Interviewer: The target is the N-terminal domain-containing protein of the magnesium transporter MgtE, from Bacillus thuringiensis: VHELIKNKSYDIAMEMKGFQHKDQISLIKCFPTEKGAKILSYITPEEQYNICTNLPVDKGGELLARQSIDDLVDVILSIHPLQAEKLIQLLS

The starting binder is a nanobody, numbered sequentially along its chain: QVQLVESGGGLVQAGGSLRLSCAASGFTSPIFITAWYRQAPGKEREWVAAIEGKGGEAKYADSVKGRFTISRDNAKNTVYLQMNSLKPEDTAVYYCYVLSRRAYWGQGTQVTVSA

This is the structural model for those sequences.
Amino acid sequence: VHELIKNKSYDIAMEMKGFQHKDQISLIKCFPTEKGAKILSYITPEEQYNICTNLPVDKGGELLARQSIDDLVDVILSIHPLQAEKLIQLLS
Amino acid sequence: QVQLVESGGGLVQAGGSLRLSCAASGFTSPIFITAWYRQAPGKEREWVAAIEGKGGEAKYADSVKGRFTISRDNAKNTVYLQMNSLKPEDTAVYYCYVLSRRAYWGQGTQVTVSA
């Protein structure tokens, strides 16, 4: 059984998988950072990379900063190492 | 200057064991991940195992779970990959990878598993 808030973020993530990348980015921009980060936790690491690195630098960094270390490690290990380097640079 | 020094590769028969080492030095920024990748001839480089920078949880590719163990010695700033029950399919160049402010790669060490 899922909580309503968790289900809403999960449902948004599932719907967004059918969007083109530019529309996924636009959608995430519209949410507060905390909600956006929760939605991102349900999508694939490659999609997370594409969204975070195509947002304004401070927004992408804020979203990544909301991830737990364990979740961030999962993303970093699932993408190409050069992409991982770019992703980490958003946190500095 | 950042240095990654790999050792422990070699030739071993199927069913055997090897332990790889990656000694890291010269890092001035936090290390987020230390990992092992491998690349077999004609294939893309693939992730094998990883450990969080301060010795957090270890993670493994499905193909090596239960056979490989990654560990960290914080005093020596060294990460190990214990490889047991080796198979010919494990034959590859194994690369140490460290993610900090940048990605750093070792030069690789050859592991060859004969049938």

How does it sit?

Designer: It covers a mostly helical stretch of the target, from I69 to about I88. The binder's I33, W47, A50 and L99 meet a hydrophobic patch that includes V73, I76, L77 and A84, while its Y37, Y97 and W105 surround the target's P81. Binder K59 and R102 form salt bridges with D74 and E85, but binder E52 and E57 lie near the like-charged D70. All structures and outcomes here are computed, with no experiment behind them.

Interviewer: Each step mutates the parent, the best design so far. What does A50F do to complex formation?

Designer: It is predicted to be disfavoured. This CDR2 alanine rests against the target's L77, and the variant has no reliable placement. There is probably too little room for a ring.

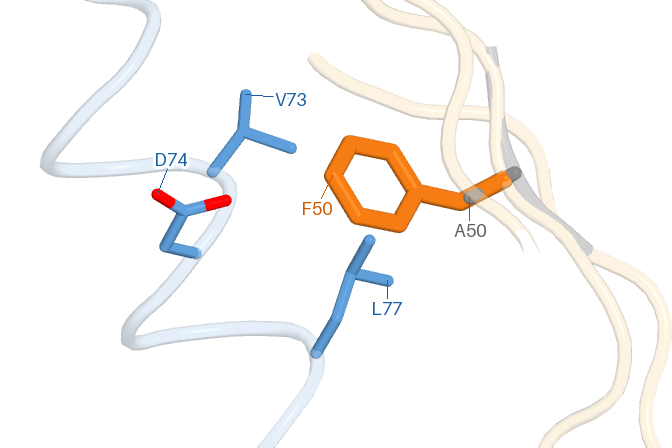
A50F overlaid on the parent's pose near target V73, D74 and L77, with the old side chain gray, the new one orange and target residues blue. In every panel, a dashed line is a polar contact in that particular model; the text counts only contacts that most of the models share.

Interviewer: With L99N, is binding tightened or loosened?

Designer: Loosened, in the prediction. L99 in CDR3 touches the target's I76, A84, E85 and I88. Asparagine gives no dependable pose, perhaps because a polar amide suits this largely greasy hollow poorly.

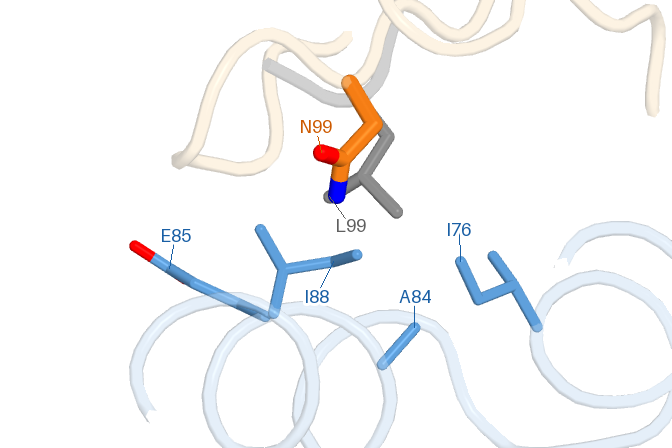
L99N overlaid on the parent's pose, with target I76, A84, E85 and I88.

Interviewer: Which way would binding move with Y97T?

Designer: Downward, by prediction. Y97, at the base of CDR3, lies against the target's P81, and with threonine the docking is uncertain. Aromatic rings stack well on proline, and threonine probably cannot supply that surface.

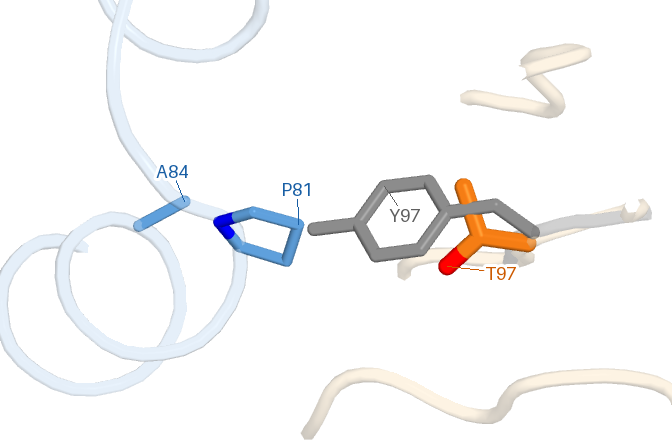
Y97T overlaid on the parent's pose, with target P81 and A84.

Interviewer: How does K59F/L99I affect the complex?

Designer: Its formation is predicted to be disfavoured, and no clear pose emerges. Phenylalanine cannot keep the salt bridge from CDR2's K59 to target D74, and isoleucine changes the shape offered to the hollow. Either could be responsible.

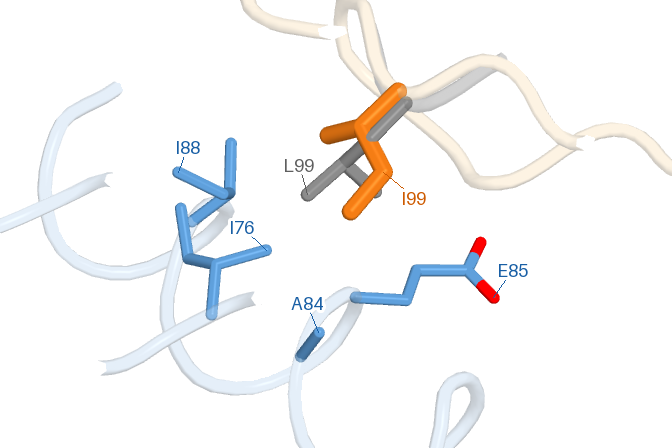
L99I overlaid on the parent's pose, with target I76, A84, E85 and I88.

Interviewer: Does F32Y/S100R tighten or loosen binding?

Designer: It is expected to loosen it. In the parent, F32 in CDR1 leans on the target's I88, which S100 in CDR3 only grazes. The variant has no settled placement, so I cannot separate the added hydroxyl from the added bulk and charge.

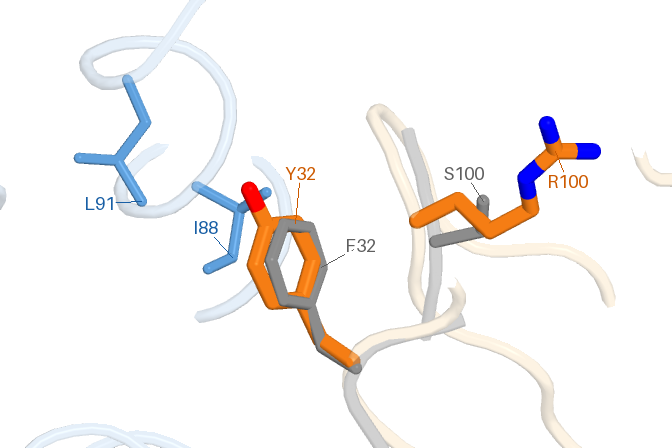
F32Y/S100R, with target I88 and L91.

Interviewer: Where would S100F take binding?

Designer: Down, the prediction says, with no trustworthy pose. Serine's faint contact with I88 does little to explain that. A large side chain may disturb the CDR3 loop.

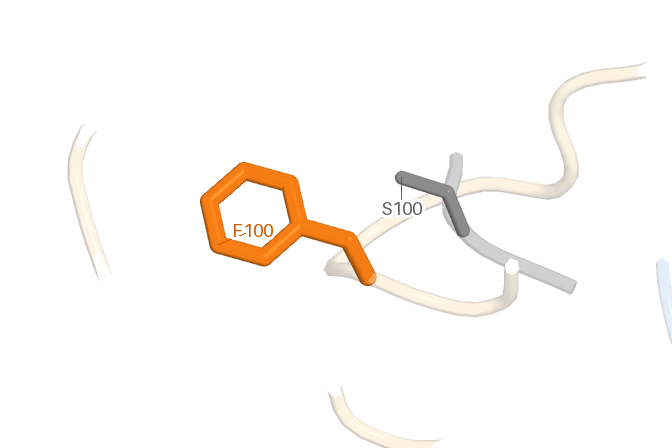
S100F, with no target residue close enough to be drawn.

Interviewer: What about complex formation with F32Y/E52S?

Designer: It is predicted to be about unchanged. Y32 keeps the target's I88 and adds I69, L72 and I76. In CDR2, serine removes a negative charge near D70, but only brushes V73, where glutamate lay against both I69 and V73. The binder also loses the contacts of W47 with L77, K59 with V73 and W105 with P81, and its E57 nears the acidic D74. Gains and losses seem to cancel, and the parent stays.

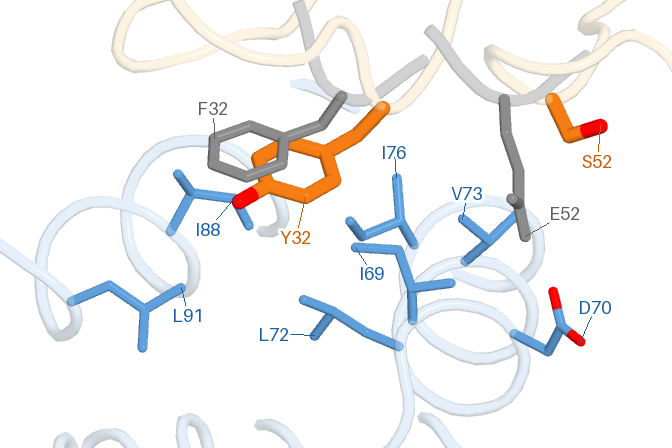
F32Y/E52S, with target I69, D70, L72, V73, I76, I88 and L91.

Interviewer: Tighter or looser with L99P?

Designer: Looser, as modelled, and the binder cannot be placed reliably. Proline lacks leucine's reach toward I76 and I88, and it also constrains the backbone.

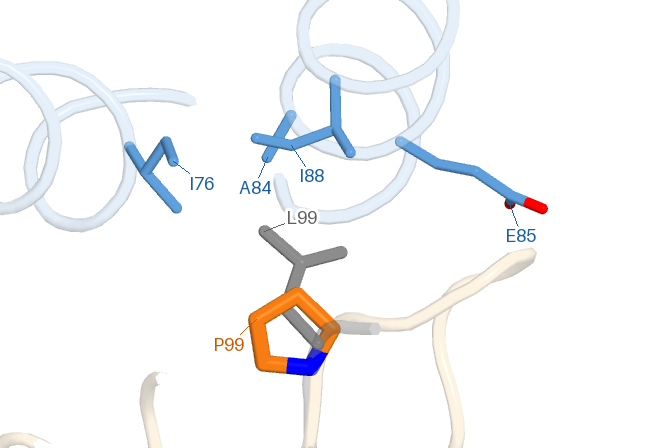
L99P overlaid on the parent's pose, with target I76, A84, E85 and I88.

Interviewer: In which direction would E57I/R101F move binding?

Designer: Upward, by prediction, so this becomes the parent. In CDR2, I57 rests against the target's I69 and D70, where glutamate put like charges together. In CDR3, R101 scarcely reached E85 and Q89, whereas F101 lies against L91 and S92 and makes a backbone hydrogen bond to Q89. Binder A103 also gains a backbone hydrogen bond to E85. Less repulsion and more buried surface could both help, but neither mutation is tested alone.

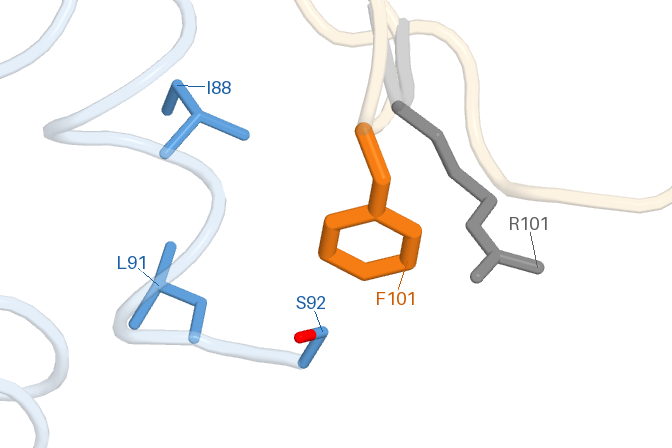
R101F, with target I88, L91 and S92.

Interviewer: What does I33L/A103H do to complex formation?

Designer: It is predicted to be strongly disfavoured. The parent's I33, in CDR1, sits against the target's V73 and I76, and A103, in CDR3, has that backbone bond to E85. The variant has no credible pose. Leucine's different branching or histidine's ring could be the cause.

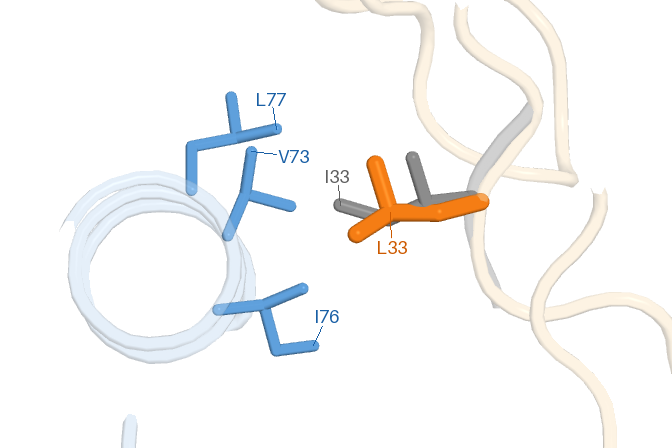
I33L overlaid on the parent's pose, with target V73, I76 and L77.

Interviewer: Is binding tightened or loosened by A103N?

Designer: Greatly tightened, in the prediction, and the mutation is carried forward. Asparagine keeps the backbone bond to the target's E85, nestles against P81 and E85, and hydrogen-bonds to the backbone of P81. Binder L99 loses touch with E85, but a small amide meeting a backbone partner seems to outweigh that.

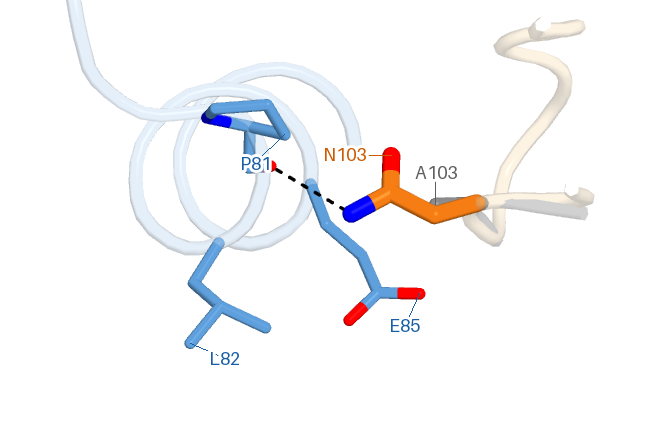
A103N, with target P81, L82 and E85.

Interviewer: Which way would I57R send binding?

Designer: Downward, as computed. Arginine keeps isoleucine's contact with the target's D70 and adds a salt bridge to it, but binder K59 loses the one it has with D70 in the parent. The new charge appears merely to displace an existing partner.

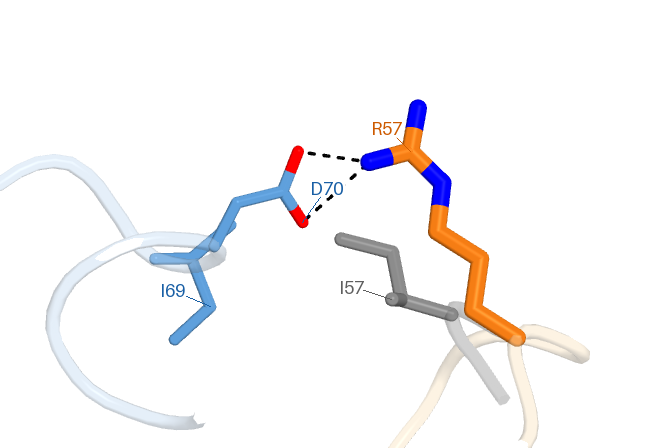
I57R, with target I69 and D70.

Interviewer: How does the complex fare with I33S?

Designer: Its formation is predicted to be strongly disfavoured, with no stable placement. In this parent, I33 covers the target's V73, I76 and L77. Serine is small and polar, and probably leaves that hydrophobic surface unfilled.

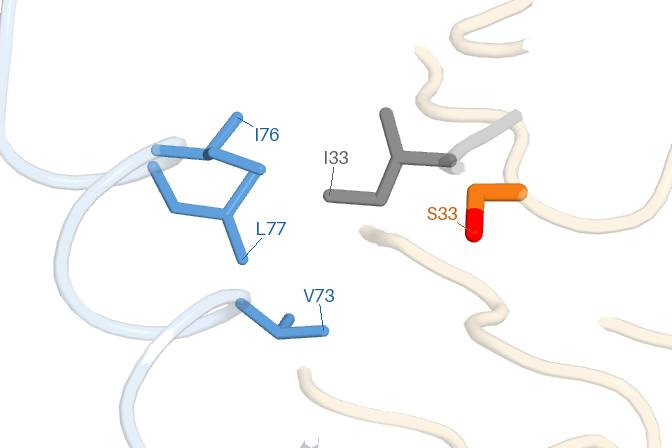
I33S overlaid on the parent's pose, with target V73, I76 and L77.

Interviewer: Does L99V tighten binding or loosen it?

Designer: It is expected to loosen it greatly. Leucine spans the target's I76, A84 and I88, and the shorter valine yields no convincing pose. Alongside the other substitutions here, that suggests leucine's length and shape matter as well as its hydrophobicity.

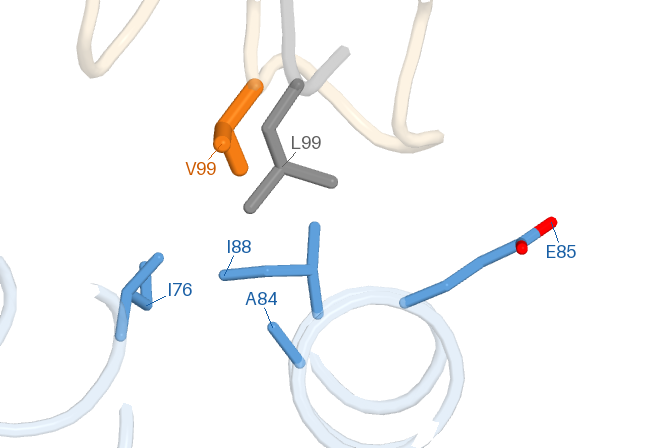
L99V, with target I76, A84, E85 and I88.

Interviewer: Where would binding go with A58I?

Designer: Up, by prediction, making this the parent. Neither residue at this CDR2 position has a steady target contact, but the neighbouring I57 now reaches the target's V73. The effect may be indirect, with a β-branched residue steadying the strand.

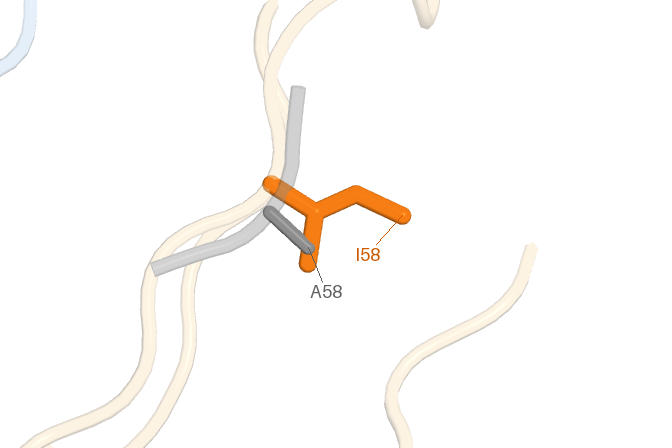
A58I, with no target residue close enough to be drawn.

Interviewer: And complex formation with N103L?

Designer: It is predicted to be disfavoured. Leucine keeps the contacts with the target's P81 and E85, and the backbone bond to E85, but loses the hydrogen bond to P81's backbone. That points to the amide as an important part of asparagine's advantage.

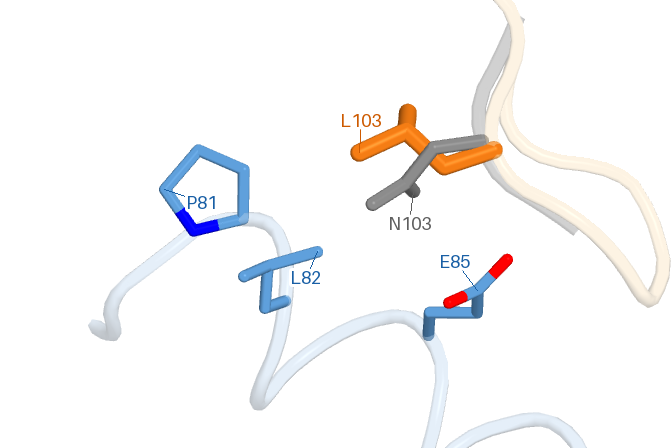
N103L, with target P81, L82 and E85.

Interviewer: Which design comes out best overall?

Designer: The one carrying E57I/A58I/R101F/A103N. It is predicted to bind far better than the start, with a confidently modelled interface: QVQLVESGGGLVQAGGSLRLSCAASGFTSPIFITAWYRQAPGKEREWVAAIEGKGGIIKYADSVKGRFTISRDNAKNTVYLQMNSLKPEDTAVYYCYVLSFRNYWGQGTQVTVSA

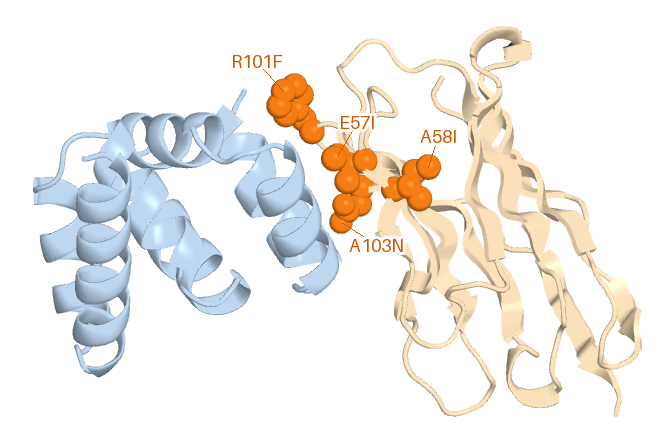
The whole final complex, with the target pale blue, the binder pale orange and the side chains that differ from the start as orange spheres.

Interviewer: What does this target want from a binder?

Designer: The predictions favour closely fitted nonpolar side chains at the centre: binder I33 on V73 and I76, a small A50 beside W47 at L77, and L99 among I76, A84 and I88. Around the target's P81 they favour aromatic rings, notably Y97, plus N103's hydrogen bond to the backbone.

At the edges, the best model has K59 pairing with the target's D70 and D74, an uncharged I57 supported by I58, and F101 against I88, L91 and S92, though I57 and F101 arrive together and share the credit.

The predictions argue against bulk at binder positions 50 and 100, shrinking 33 or 97, replacing L99, swapping the amide at 103 for leucine, and adding a positive charge at 57 that competes with K59.